# Interface chemistry of a nanobody designed against small nuclear ribonucleoprotein G

The target is probable small nuclear ribonucleoprotein G, a member of the Sm family of RNA-associated proteins. The site lies mostly on its β-strands, with adjoining loop and helical residues, and mixes hydrophobic side chains with polar and charged ones.

Target sequence: MSKAHPPEVKKYMDKRMMLKLNGGRAVTGILRGFDPFMNVVLDDTVEECKDNTKNNIGMVVIRGNSIVMVEALDRV

Starting nanobody, 124 residues: EVQLVESGGGVVQPGRSLRLSCAASGFTFSDYTMHWVRQAPGKGLEWIGNIWSDGSTFYNPSLKSLVTISRDDSTNTLYLQMNSLRAEDTAIYYCARLNEITDDTSGSDGRIYWGKGTLVTVSS

Backbone model:
Amino acid sequence: MSKAHPPEVKKYMDKRMMLKLNGGRAVTGILRGFDPFMNVVLDDTVEECKDNTKNNIGMVVIRGNSIVMVEALDRV
Amino acid sequence: EVQLVESGGGVVQPGRSLRLSCAASGFTFSDYTMHWVRQAPGKGLEWIGNIWSDGSTFYNPSLKSLVTISRDDSTNTLYLQMNSLRAEDTAIYYCARLNEITDDTSGSDGRIYWGKGTLVTVSS
Repeated sequence: MSKAHPPEVKKYMDKRMMLKLNGGRAVTGILRGFDPFMNVVLDDTVEECKDNTKNNIGMVVIRGNSIVMVEALDRV
Repeated sequence: EVQLVESGGGVVQPGRSLRLSCAASGFTFSDYTMHWVRQAPGKGLEWIGNIWSDGSTFYNPSLKSLVTISRDDSTNTLYLQMNSLRAEDTAIYYCARLNEITDDTSGSDGRIYWGKGTLVTVSS
């Protein structure tokens, strides 16, 4: 129940988001797409690994099963 | 080696339809979710949609009424049907096999595969 539903995510299309992932990882990127299973497509994505290493990973799919929490970074 | 080769682009008039193709080789095409992405002049990448191995499709909501993605696993070919084309649809269109982050994988562990693209110009 910690996953956002697709209608809630839709309002953040083209906005920068942070996704907390399993295993203490996080990604930030611009939401470009999603599906009913909360698989999402991010662009300009930075991955913060559990060792605090940050990687620029471009356009990527985040599998819904890996997402713990979703937060919009573009509040205005 | 993984290769994706887009084709079918060209100059089209507004209001017309166009079907793009992507020939895939070097991997088991039927096992992978495939994506279409485009880049208009001077703009960033825009994800169009995908198609899963079971044929389920999902689209960028802003493009959903204009595009249809299909696949033919017997010929290793991905398709993008575009209808009612507009000048803002002028872009380089890429097919792609995107990297996926799962519980066990980092984004830096995988590779993104896409072709050189095919140019679609919608001339008013």

Numbering is sequential along each chain and follows no antibody scheme. All structures and changes in binding described here are computed, not measured. Each step edits the running best and is compared with it.

## CDR1 and CDR2 against the target's strands

The first step, H35V in the binder's CDR1, is expected to lower affinity for the target. His35 only grazes target Val61, and the variant yields no reliable pose, so the contacts do not explain the loss. The starting design remains the running best.

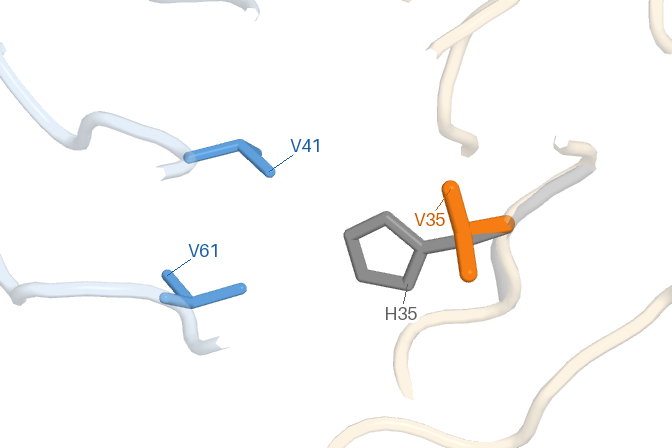
H35V laid onto the earlier design's pose near target Val41 and Val61, with the old side chain gray, the new one orange and target residues blue. Dashes in these pictures mark polar contacts in a single prediction; a bond that most other predictions lack is treated as absent in the text.

The next edit is F58M in CDR2, and predicted binding is greatly improved. Phe58 rests on target Asp35, Pro36 and Phe37, whereas Met58 lies against Phe34, Asp35 and Asn39. A flexible, unbranched side chain may fit these strand residues better than a rigid ring does. Binder His35 also takes over from Leu98 in packing against target Val61. F58M is carried forward.

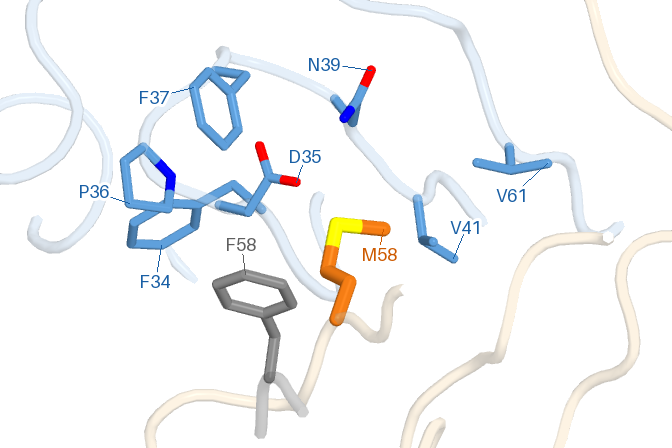
F58M among target Phe34, Asp35, Pro36, Phe37 and Asn39.

The variant combining W52F in CDR2 with N99I in CDR3 will presumably bind on par with the running best. Phe52 keeps the tryptophan's contacts with target Asn39 and Arg63 and adds Val61, while Ile99 adds target Ile57. Further along, binder Asp103 trades its hydrogen bonds to target Asn22 and Ser66 for bonding to Asn65. The edits may each be neutral or may cancel, and the pair is not kept.

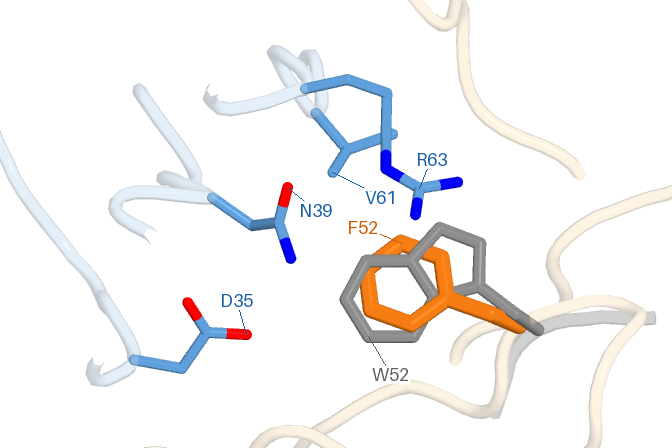
W52F beside target Asp35, Asn39, Val61 and Arg63.

## CDR3 along the target's strand edge

With D103P, the binder is predicted to associate with the target more readily than the running best. Asp103 hydrogen-bonds to target Asn22 and Ser66. Pro103 instead bonds to Asn22 through its backbone and nestles against Asn65 and Ser66, and binder Ile101 gains contact with target Leu21. This polar but uncharged patch seems to prefer packing and a backbone bond to a carboxylate, which is costly to strip of water. D103P is carried forward.

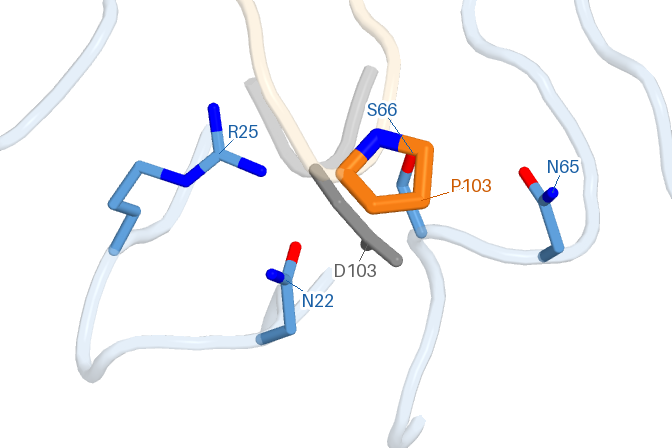
D103P with target Asn22, Arg25, Asn65 and Ser66.

When L98D is set against the running best, the running best has a large advantage in predicted binding. Leu98 lies on target Met59. Asp98 leaves it for Val60 and hydrogen-bonds to the backbone of target Val61, while binder Asn99 loses its own backbone bond to that residue. Placing a charge among hydrophobic side chains and disturbing the backbone pairing are both plausible costs, and new CDR1 contacts do not offset them. Leu98 stays.

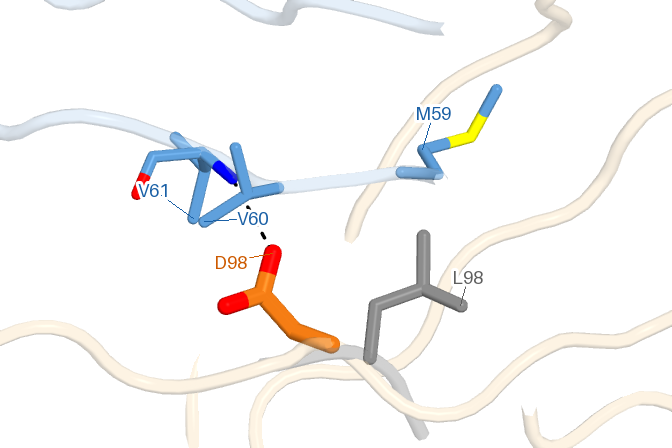
L98D next to target Met59, Val60 and Val61.

E100I and S108G, made together in the binder, are expected to lower affinity. Ile100 still touches target Val61 and Arg63 but cannot form the glutamate's salt bridge to Arg63. Binder position 108 has only marginal contact as either serine or glycine. The lost charge pair is therefore the likelier cause, although the edits are not tested apart and glycine could also loosen the loop. Neither is kept.

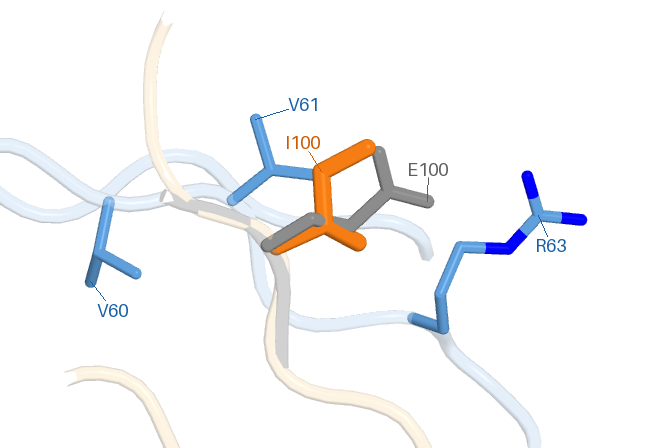
E100I alongside target Val60, Val61 and Arg63.

For the S106Q variant, modelled binding is essentially unchanged. Serine and glutamine alike merely brush target Arg25 and Glu47, which suggests that a neutral side chain has little to do here. New contacts elsewhere, including a backbone hydrogen bond from binder Ser108 to target Glu47, bring no clear benefit. Ser106 stays.

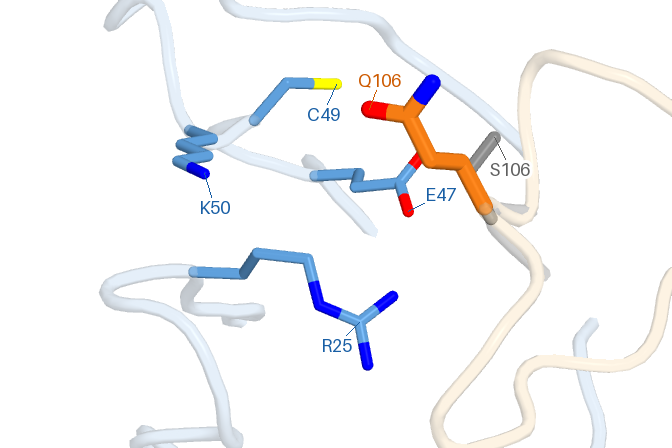
S106Q near target Arg25, Glu47, Cys49 and Lys50.

The variant carrying N99I and I112S, both in CDR3, is predicted to show stronger binding than the running best. Ile99 retains the backbone bond to target Val61 and adds packing against Val60, as suits a hydrophobic, β-branched residue beside a strand. Ile112 skims target Ile57 and Met59, and Ser112 only Met59. Elsewhere, binder Trp52 gains target Val61, while binder Ile101 loses target Leu21 and Val60. N99I gives no net gain when paired with W52F, and neither edit can be credited alone here. Both are carried forward.

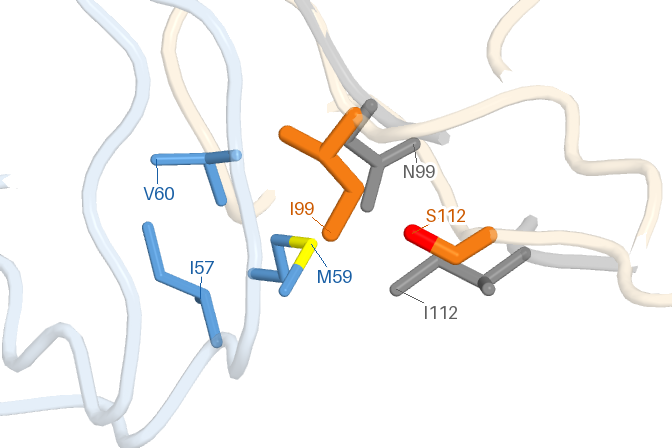
N99I and I112S with target Ile57, Met59 and Val60.

## The CDR2 patch and the outer CDR3 loop

With W52Q, the binder is expected to associate less readily than the running best. Trp52 spans target Asn39, Val61 and Arg63, whereas Gln52 makes only glancing contact with Asp35. Binder His35 and Met58 also lose packing, and Glu100 loses its salt bridge to target Arg63. The broad ring appears both to cover this surface and to support its neighbours. Trp52 is retained.

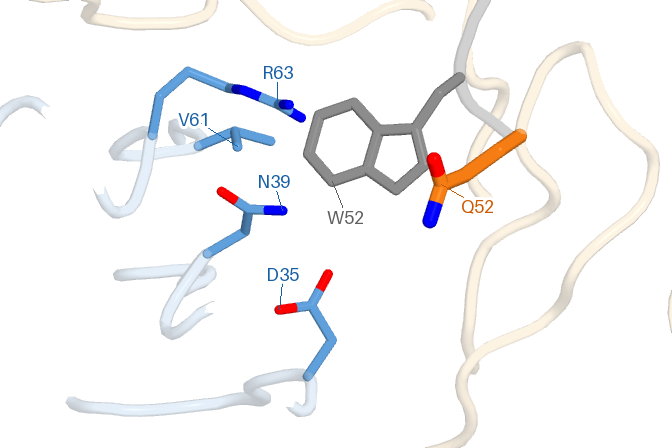
W52Q with target Asp35, Asn39, Val61 and Arg63.

P103K against the running best is a tie in predicted binding. Lys103 reproduces the proline's backbone bond to target Asn22 and its packing against Asn65 and Serine 66. The earlier gain at this position thus probably reflects these shared contacts, or removal of the aspartate, more than proline's rigidity. Pro103 stays.

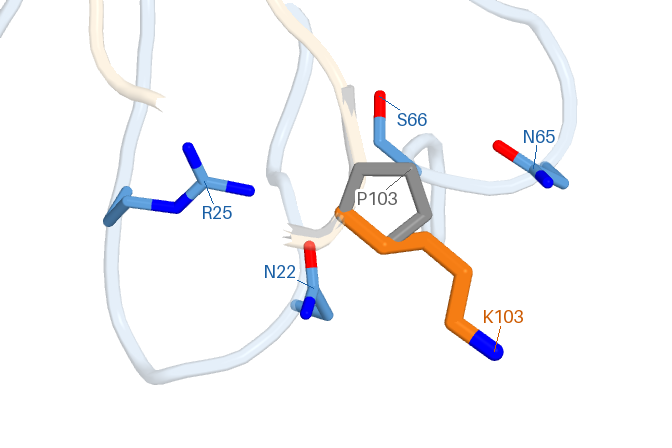
P103K beside target Asn22, Arg25, Asn65 and Ser66.

S106R in the binder is expected to leave affinity about where it is. Arg106 forms a salt bridge with target Glu47, which serine scarcely reaches. However, the backbone of binder Thr105 loses its hydrogen bond to target Arg25, and binder Gly107 and Ser108 lose theirs to Glu47. The new charge pair may simply pay for the bonds it displaces, and the edit is not kept.

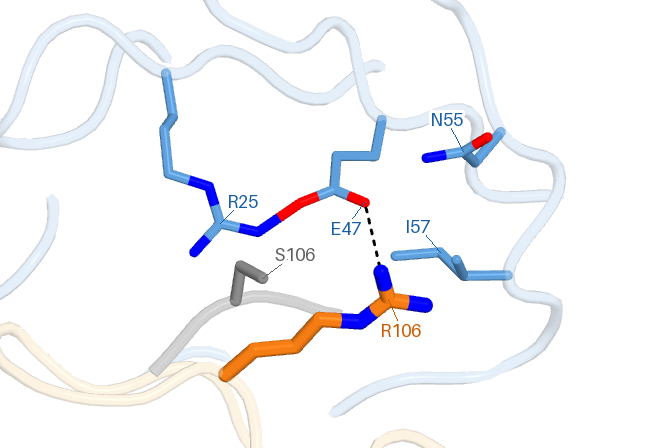
S106R near target Arg25, Glu47, Asn55 and Ile57.

The next step pairs M58R with G107R, and computed binding is severely impaired. Arg58 forms a salt bridge with target Asp35 and touches Phe37, but gives up the methionine's contacts with Phe34 and Asn39. Arg107 loses the glycine's backbone bond to target Glu47 and finds no lasting partner. In the framework, binder Trp47 shifts off target Arg32 and Met59. Either edit could be responsible, and both are dropped.

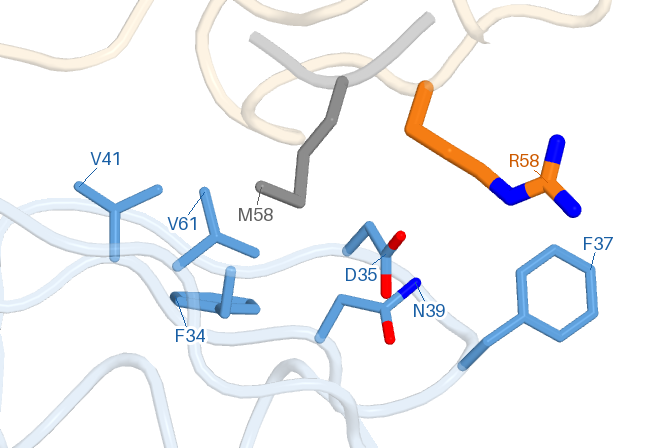
M58R among target Phe34, Asp35, Phe37 and Asn39.

## Side chains around target Val60 and Val61

The I99P variant will presumably bind about as well as the running best. Pro99 loses the packing against target Val60 but keeps the backbone bond to Val61, which proline, lacking an amide hydrogen, can make only as an acceptor. Binder Ile101 meanwhile regains target Leu21 and Val60, perhaps in compensation. The backbone at position 99 seems to matter more than side-chain packing. Ile99 stays.

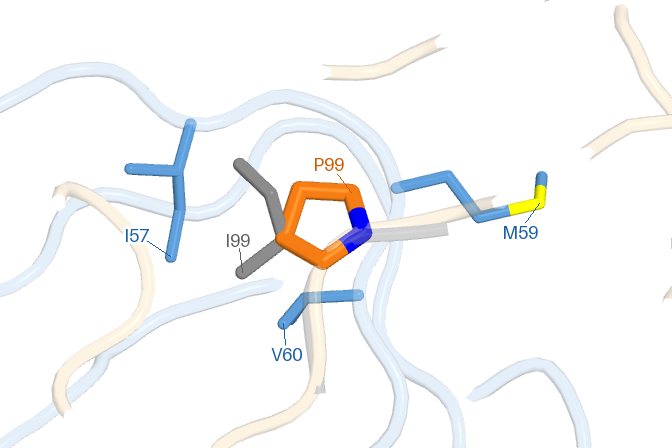
I99P with target Ile57, Met59 and Val60.

With W52S and I101Y together, the binder is predicted to associate far less readily. Ser52 has no stable contact where tryptophan covers target Asn39, Val61 and Arg63, and binder Met58 loses target Phe34 and Asn39. Tyr101 keeps the isoleucine's backbone pairing and its contact with target Ile62, while adding Ile57, Val60 and a hydrogen bond to Glu47. The W52Q result points to the missing ring as a cause, though a cost from the bulky tyrosine cannot be excluded. Neither edit is kept.

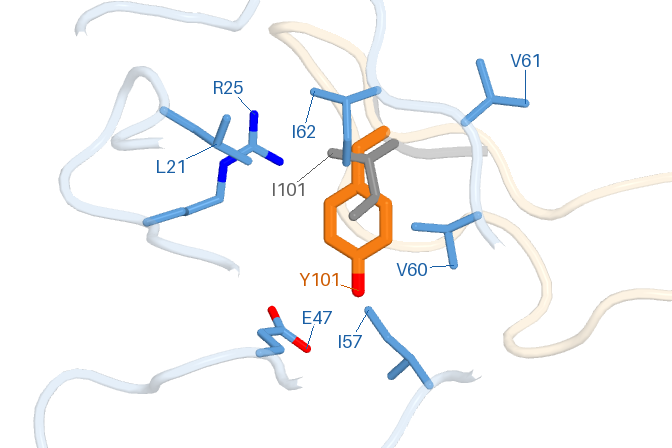
I101Y among target Glu47, Ile57, Val60, Val61 and Ile62.

Comparing I99L plus P103S with the running best, the predicted advantage goes to the running best. Leu99 preserves the isoleucine's contacts and adds target Ile57. Ser103, however, loses the proline's hold on target Asn22, Asn65 and Ser66, and binder Gly107 and Ser108 lose their backbone bonds to target Glu47. The contacts implicate the serine more than the leucine, but the pair does not separate them. Both are dropped.

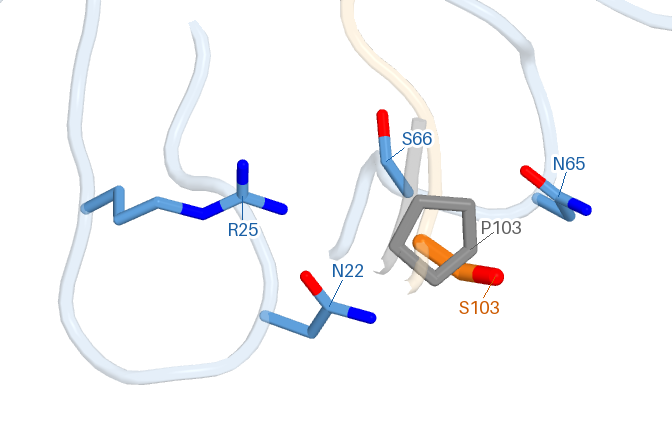
P103S near target Asn22, Arg25, Asn65 and Ser66.

W52Y in the binder is expected to lower affinity for the target. Tyr52 hydrogen-bonds to target Asp35 instead of lying across Asn39, Val61 and Arg63, and binder His35, Met58 and Glu100 each lose packing. Phenylalanine keeps that footprint in the earlier paired step, so the hydroxyl may be drawing the ring away. Aromatic character alone appears insufficient, and Trp52 stays.

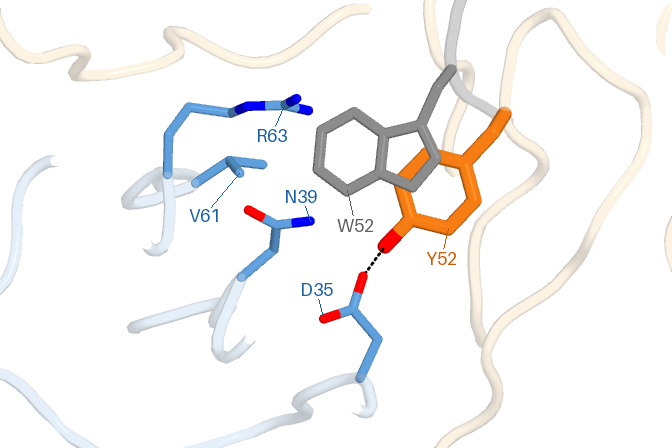
W52Y beside target Asp35, Asn39, Val61 and Arg63.

## The interface as a whole

The best design of the series carries F58M, N99I, D103P and I112S. It is predicted to bind far better than the start, and its interface is modelled with confidence.

Its sequence: EVQLVESGGGVVQPGRSLRLSCAASGFTFSDYTMHWVRQAPGKGLEWIGNIWSDGSTMYNPSLKSLVTISRDDSTNTLYLQMNSLRAEDTAIYYCARLIEITPDTSGSDGRSYWGKGTLVTVSS

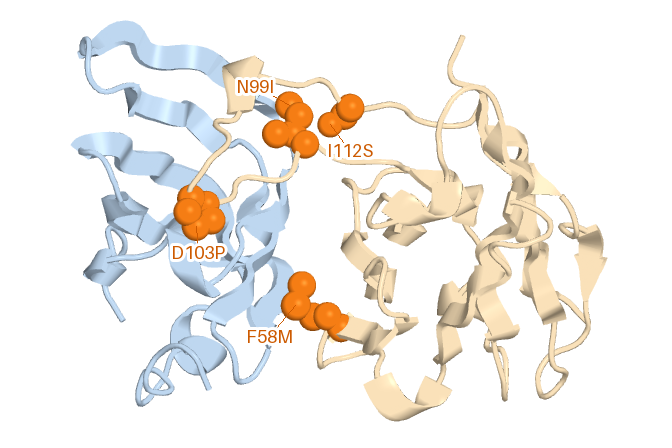
The whole final complex, with the target pale blue, the binder pale orange and the side chains that differ from the start as orange spheres.

The predictions favor a binder whose CDR3 pairs its backbone, at positions 99 and 101, with target Val61 and Arg63. Around this pairing they favor a hydrophobic Leu98 on target Met59, Ile101 on target Ile62 and, probably, an acidic residue at 100 facing target Arg63. Binder position 99 accepts isoleucine or proline. Position 103 accepts proline or lysine, each packing against target Asn65 and Ser66 while bonding to Asn22 through its backbone.

Outside CDR3, the preferred binder residues are histidine at 35, a broad ring such as tryptophan at 52, and a flexible, nonpolar methionine at 58. Framework Val37, Leu45, Trp47 and Trp114 also surround target Met59, although no edit tests them.

The predictions disfavor aspartate at binder position 98 or 103, valine at 35, side chains with a polar tip at 52, and arginines at 58 and 107 together. Position 106 tolerates the changes tried without benefiting from them. Across the series, a new salt bridge brings no predicted gain when it comes at the cost of existing packing or backbone bonds.